# Shaping a helical minibinder against human TSR1

A tyrosine sits on one helix of the target, next to an aspartate and about a turn from a serine and a cysteine. That target is the Bms1-type G domain of the human pre-rRNA-processing protein TSR1 homolog.

Target sequence: PPHQVLVVPLHSRISLPEAMQLLQDRDTGTVHLNELGNTQNFMLLCPRLKHRWFFTSARPGDLHVVLDMAKVADTILFLLDPLEGWDSTGDYCLSCLFAQGLPTYTLAVQGISGLPLKKQIDTRKKLSKAVEKRFPHDKLLLLDTQQEAGMLLRQLANQKQQ

Starting 65-residue minibinder: SIEEVLDEIEEVEKKVALFKFVKRELEAARGSRARFMKRVALQVLQTIIIDAKELERLIEEELRR

Structure prediction before any mutation:
């Protein structure tokens, strides 16, 4: 069965369509099952790694949907805003997910590459501190480029293999 | 700055309001829903503590000025 990944954007500024497009747009050797590219649900197949991901998404405002989908997901991919991390709706969603029992998760930041380089360093440092206080595992990945999306997909695959 | 202090207290106020809502839901709940809402309440309280510690830091900073 495919590795089921639920994508949850924790801030209203996050572009879920951009993130989903990056994950399925690729020179990674993956094949889409939803060829038209417009869906929020898609499967990626990497024939060389013999690995499949099924990506779904839900917004924190649809709390019942997020909680139900989290029960069947193998991993949740949280998308964070570089400046604020998560907003109030995202924060409440996290509280509910922690209360329900959170599966394996991965954290990715969208939008940091668009900042001046000096500001990127300061911003990432501040965000890392906030993440460390809120999450038990605090590794942050980036999701602004195809290269970063490829690295994220590999991280997700490694979580399943271990 | 005093603006940072005011911004942080606003965030704390939002979370206290959320806790009051969760508390009402917990008081009305039975069985497994009550157990779930209790854990949600604890998670919300934890976020309030985190914000309160940041508020304390900001206040100390302003008092030194």
């Amino acid at each position: 069965p495919p590795h089921q990944v639920l994508v949850v954007p924790l801030h209203s500024r996050i572009s879920l369509p951009e993130a989903m497009q990056l994950l399925q747009d690729r020179d990674t050797g993956t094949v889409h099952l939803n060829e038209l590219g417009n869906t929020q649900n898609f499967m990626l197949l990497c024939p060389r790694l013999k690995h499949r991901w099924f990506f779904t998404s839900a917004r924190p405002g649809d709390l019942h949907v997020v909680l139900d989908m989290a029960k069947v997901a193998d991993t949740i991919l949280f998308l964070l805003d570089p400046l604020e991390g998560w907003d109030s709706t995202g924060d409440y969603c996290l509280s509910c997910l922690f209360a329900q029992g959170l599966p394996t998760y991965t954290l990715a930041v969208q939008g940091i590459s668009g900042l001046p380089l000096k500001k990127q360093i300061d911003t990432r440092k501040k965000l890392s501190k906030a993440v460390e206080k809120r999450f038990p595992h605090d590794k942050l990945l980036l999701l602004d480029t195809q290269q970063e999306a490829g690295m994220l997909l590999r991280q997700l695959a490694n979580q399943k293999q271990q | 700055s005093i603006e940072e202090v005011l911004d942080e207290i606003e965030e704390v106020e939002k979370k206290v309001a959320l806790f009051k809502f969760v508390k009402r839901e917990l008081e009305a709940a039975r069985g497994s829903r009550a157990r779930f809402m209790k854990r949600v309440a604890l998670q919300v309280l934890q976020t309030i503590i985190i914000d309160a510690k940041e508020l304390e830091r900001l206040i100390e900073e302003e008092l030194r000025r």

All structures and binding changes here are computed, not measured. Each round makes substitutions in the incumbent, the best binder so far.

## Round 1

Val5Ile+Gln43Asp alters binder helices 1 and 2, respectively. The starting design has no reliable placement on the target, so neither old residue has assignable contacts. The pair is predicted to be harmless but no help. Placement remains uncertain, and the incumbent stays.

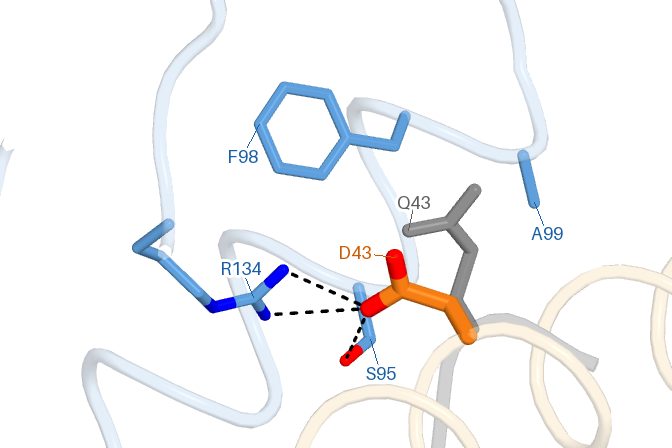
Gln43Asp is shown with the old side chain gray, the new one orange, and target Ser95, Phe98, Ala99 and Arg134 blue. Throughout, dashed lines are the polar contacts of just the one model drawn; the text counts only contacts that most of the models share.

## Round 2

Arg33Ser+Met37Phe+Gln43Asn changes helix 2, again at positions without known partners. These substitutions are expected neither to help nor to hurt. The binder still finds no convincing orientation, and none is kept.

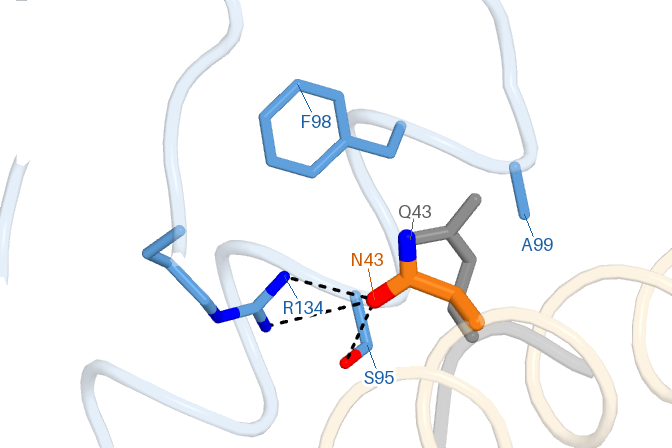
Gln43Asn appears with target Ser95, Phe98, Ala99 and Arg134.

## Round 3

Phe21Lys+Gln43Asn replaces an aromatic ring on helix 1 and shortens an amide side chain on helix 2 of the starting design. The combination is predicted to be very helpful and becomes the incumbent.

A defined interface emerges. Binder Asn43 hydrogen-bonds to target Ser95 and Arg134 and rests against Ser95 and Phe98, while binder Lys21 has no consistent partner. An amide suits these polar groups, yet Asn43 brings no gain in round 2. Removing Phe21 may discourage competing orientations, but neither substitution is tested alone.

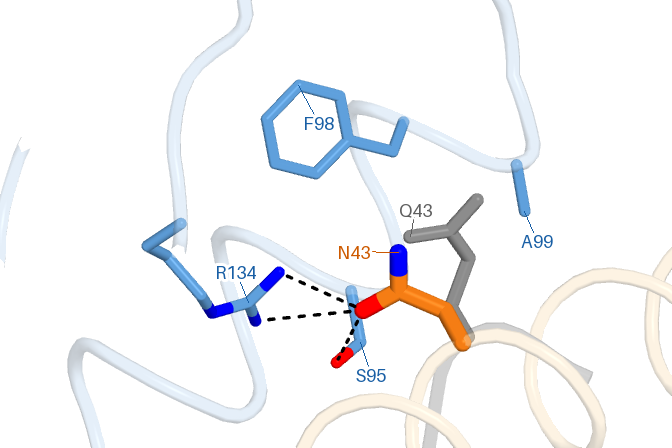
Gln43Asn is drawn among target Ser95, Phe98, Ala99 and Arg134.

## Round 4

Lys15Tyr+Phe36Ile replaces a helix 1 lysine that forms a salt bridge with target Asp91, and a helix 2 ring lying against target Cys96, Ala99 and Gln100. The pair is expected to hurt badly and is dropped. The binder loses its defined placement, plausibly because tyrosine lacks the charge, isoleucine covers less surface, or both.

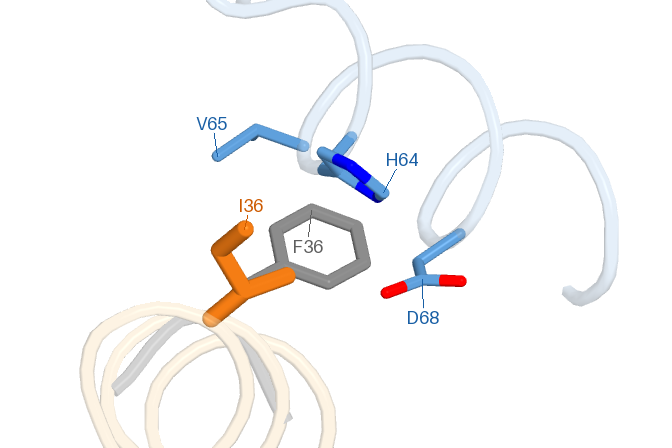
Phe36Ile is shown with target His64, Val65 and Asp68, the old binder overlaid on the new pose.

## Round 5

Arg39Leu+Asn43Asp changes two polar residues on helix 2. Arg39 touches target Ala99 and hydrogen-bonds to its backbone, while Asn43 bonds to target Ser95 and Arg134. Predicted to be very harmful, the substitutions are discarded. No dependable interface remains. Leucine's side chain cannot form hydrogen bonds and aspartate's cannot donate them, so either could disrupt this patch.

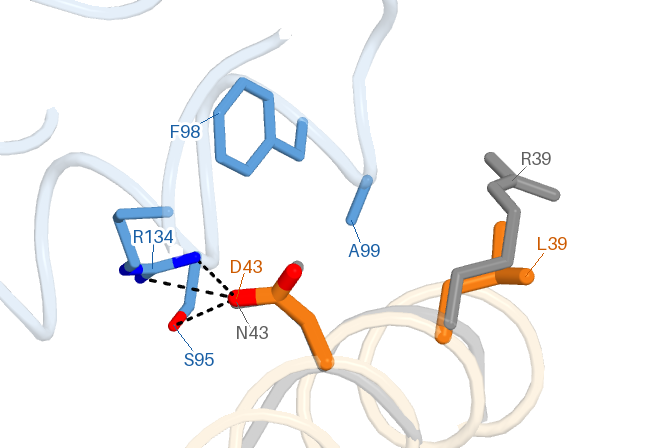
Arg39Leu+Asn43Asp appears with target Ser95, Phe98, Ala99 and Arg134.

## Round 6

Val22Tyr enlarges a helix 1 residue that sits against target Tyr92. This single substitution is expected to hurt greatly, and valine stays. The variant cannot be placed reliably, suggesting that the space beside Tyr92 accommodates a compact side chain but not a bulky ring.

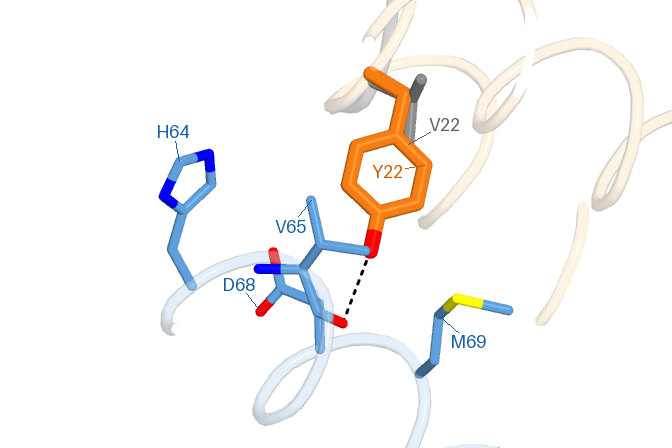
Val22Tyr is shown with target His64, Val65, Asp68 and Met69, the old binder superimposed on the new pose.

## Round 7

Phe36Trp+Arg39Phe+Asn43Ile remodels the helix 2 face that meets the target from Ser95 to Gln100 and at Arg134. The trio is predicted to be severely harmful and is rejected. The orientation becomes uncertain again. Extra bulk at position 36 or lost hydrogen bonds at 39 and 43 could be responsible.

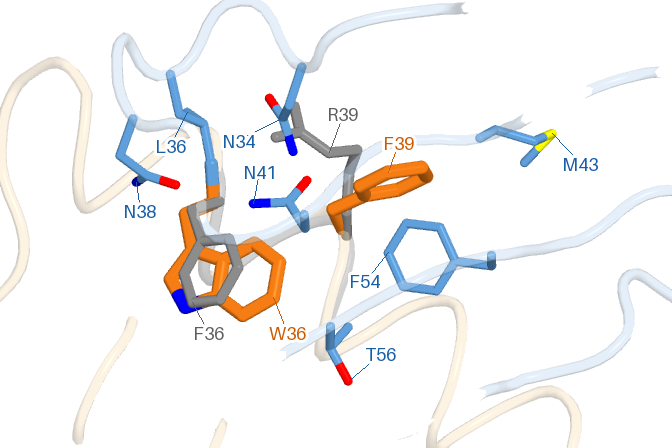
Phe36Trp+Arg39Phe appears with target residues including Leu36, Met43 and Phe54, the old binder overlaid on the new pose.

## Round 8

In Glu11Asp+Lys15Gln+Gly31Glu, only Lys15 has a steady partner, target Asp91. Glu11 lies on helix 1 and Gly31 in a loop. The set is expected to hurt substantially, so the incumbent stands. As in round 4, losing the lysine accompanies losing a defined interface. This points to the salt bridge, although replacing a flexible glycine could also strain the loop.

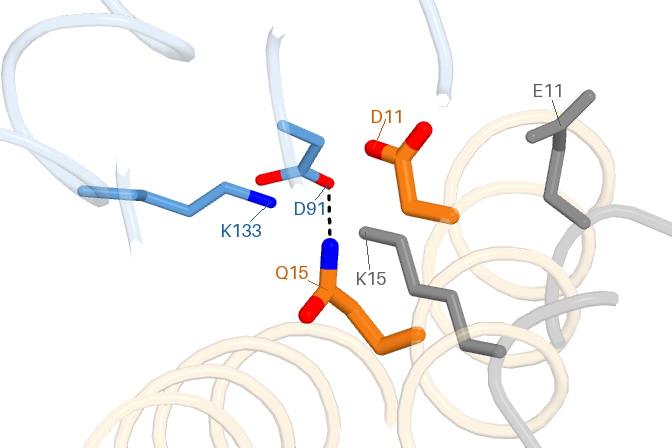
Glu11Asp+Lys15Gln is drawn with target Asp91 and Lys133.

## Round 9

Lys20Glu reverses a helix 1 charge that has no lasting contact with the target. The reversal is predicted to be harmless, without enough benefit to be kept. Binder Lys21 now touches target Tyr92, but Glu20 itself remains unengaged, probably explaining why its charge matters little.

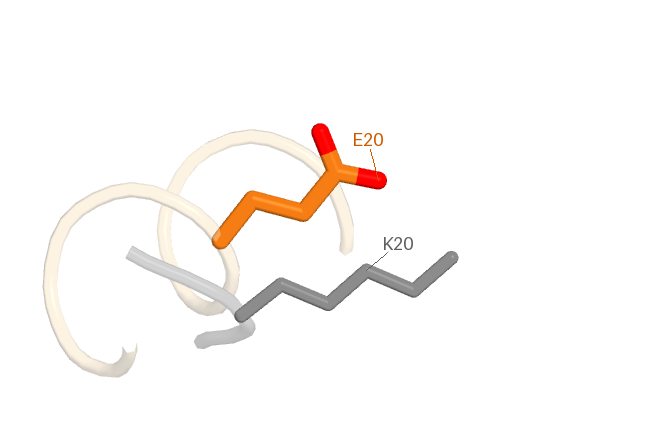
Lys20Glu is shown with no target residue near enough to draw.

## Round 10

Asp51Tyr puts an aromatic ring at a helix 2 position with no regular target partner. It is expected to help greatly, and the variant becomes the incumbent.

Tyr51 lies against target Lys133, where a ring can plausibly cover the lysine's hydrocarbon stem. Elsewhere, binder Glu8 gains a salt bridge to Lys133 and binder Leu18 meets target Asp91. There are apparent costs: binder Lys15 approaches the like charge of target Arg134, binder Ile50 leaves Lys133, and binder Asn43 loses its contact with target Phe98 and its hydrogen bond to Arg134. The gain may therefore reflect a resettling of the whole interface.

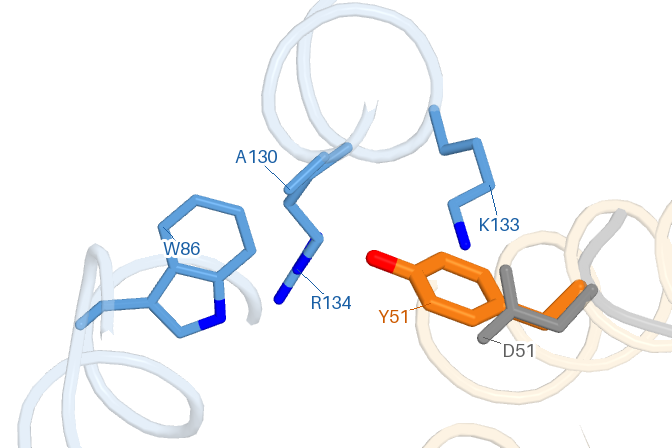
Asp51Tyr appears with target Trp86, Ala130, Lys133 and Arg134, the old binder superimposed on the new pose.

## Round 11

Asp7Glu+Glu10Arg changes two helix 1 residues that do not steadily engage the target. The pair is predicted to make little difference and is set aside. Glu7, one carbon longer than aspartate, reaches target Lys126 to form a salt bridge, while Arg10 finds no partner.

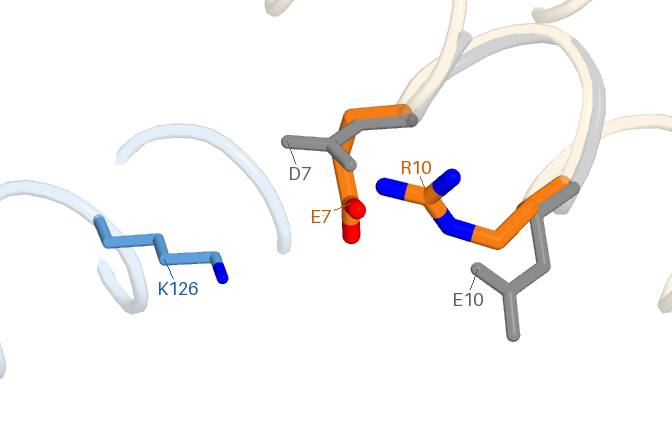
Asp7Glu+Glu10Arg is shown with target Lys126.

## Round 12

Asp7Glu+Glu10Arg+Lys20Glu combines earlier substitutions at positions lacking steady contacts. Together they are expected to be harmless but unproductive, leaving the incumbent in place. Glu7 again pairs with target Lys126, and the two reversed charges stay out of the interface.

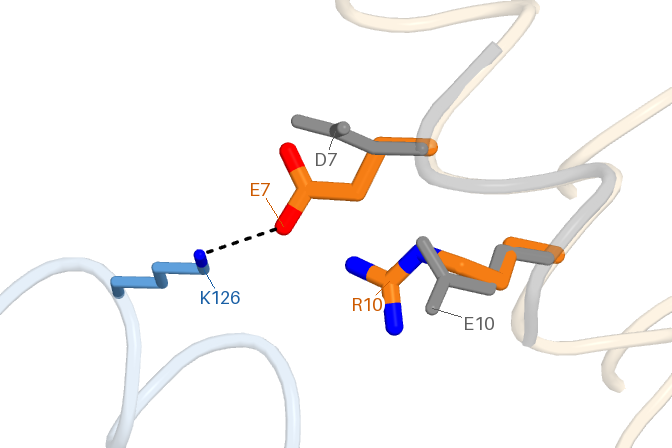
The Asp7Glu+Glu10Arg portion is drawn with target Lys126.

## Round 13

Asp7Glu alone lengthens the unengaged aspartate. It is predicted to be neutral and is not retained. The bridge to target Lys126 returns, and binder Met37 meets target Tyr92. This bridge repeatedly brings no clear benefit, perhaps because water competes well for charges at an interface's edge.

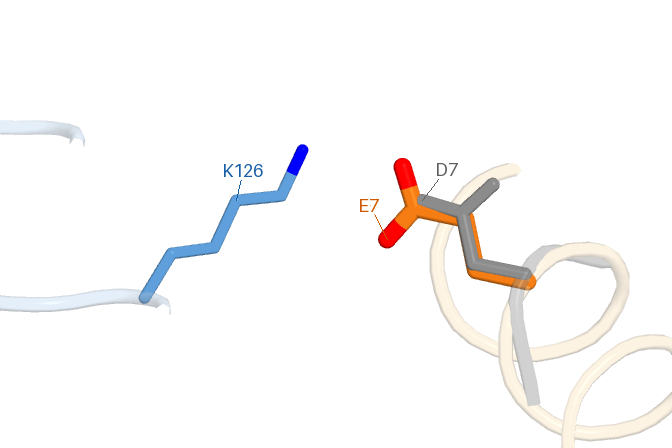
Asp7Glu appears with target Lys126.

## Round 14

Leu6Glu+Ala17Glu+Asn43His replaces two helix 1 residues without steady partners, along with the asparagine that touches and hydrogen-bonds to target Ser95. The set is expected to help slightly, and all three are carried forward.

His43 nestles against target Ser95 and Phe98 and hydrogen-bonds to Arg134, recovering contacts lost in round 10 while giving up the bond to Ser95. A polar ring seems suited to this mixed surface. Neither glutamate engages the target, but their contribution cannot be separated from the histidine's.

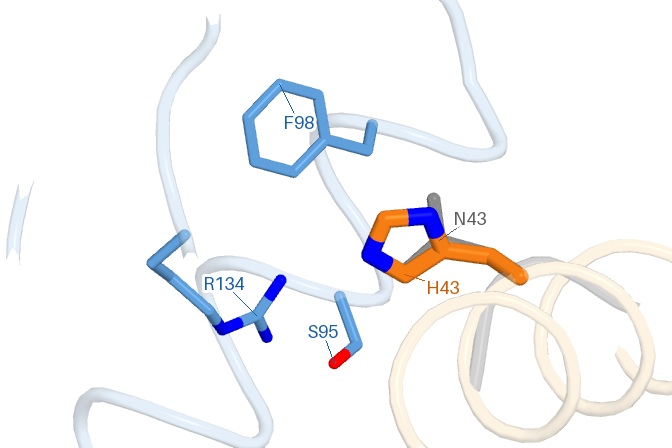
Asn43His is shown with target Ser95, Phe98 and Arg134.

## Round 15

Glu10Arg+Met37Trp changes an unpartnered glutamate and a helix 2 methionine that only grazes target Tyr92. Binding is predicted to be essentially unchanged, so the incumbent remains. Arg10 stays free, and Trp37 presses against target Tyr92 and Cys96. However, binder Phe36 loses contact with target Leu67 and Ala99, so the packing changes may cancel.

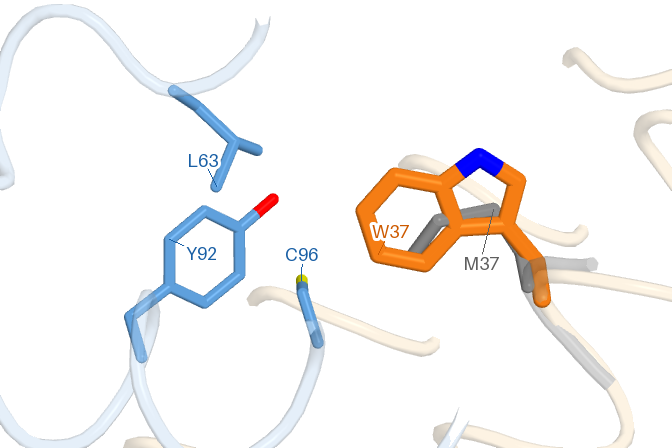
Met37Trp is drawn with target Leu63, Tyr92 and Cys96.

## What this target wants

The best design carries Leu6Glu+Ala17Glu+Phe21Lys+Gln43His+Asp51Tyr. It has a confidently modelled interface and is predicted to bind far better than the start.

Final sequence: SIEEVEDEIEEVEKKVELFKKVKRELEAARGSRARFMKRVALHVLQTIIIYAKELERLIEEELRR

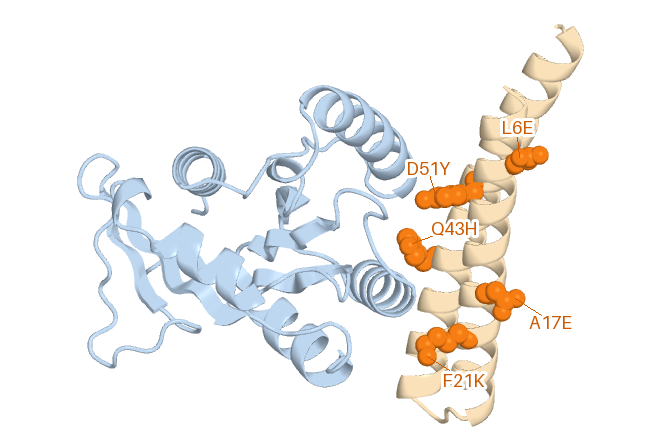
The whole complex shows the target in pale blue and the binder in pale orange, with side chains that differ from the start as orange spheres.

On binder helix 1, the predictions favor a positive charge at position 15 for target Asp91 and a compact valine at 22, which joins Leu18 and Lys21 around target Tyr92.

On helix 2, they favor keeping Phe36 and Val40 over target Cys96 and Ala99, a hydrogen-bond donor at 39 for the Ala99 backbone, and histidine or asparagine at 43 beside target Ser95. The clearest single gain is tyrosine at 51, which meets target Lys133 alongside binder Glu8 and Glu54.

The predictions disfavor a bulky ring at 22 and, on evidence from combined substitutions only, removing the charge at 15, resizing Phe36, or placing hydrophobic residues at 39 and 43. Reversing charges at 10 or 20, adding a salt bridge from 7, or introducing tryptophan at 37 is expected to offer little.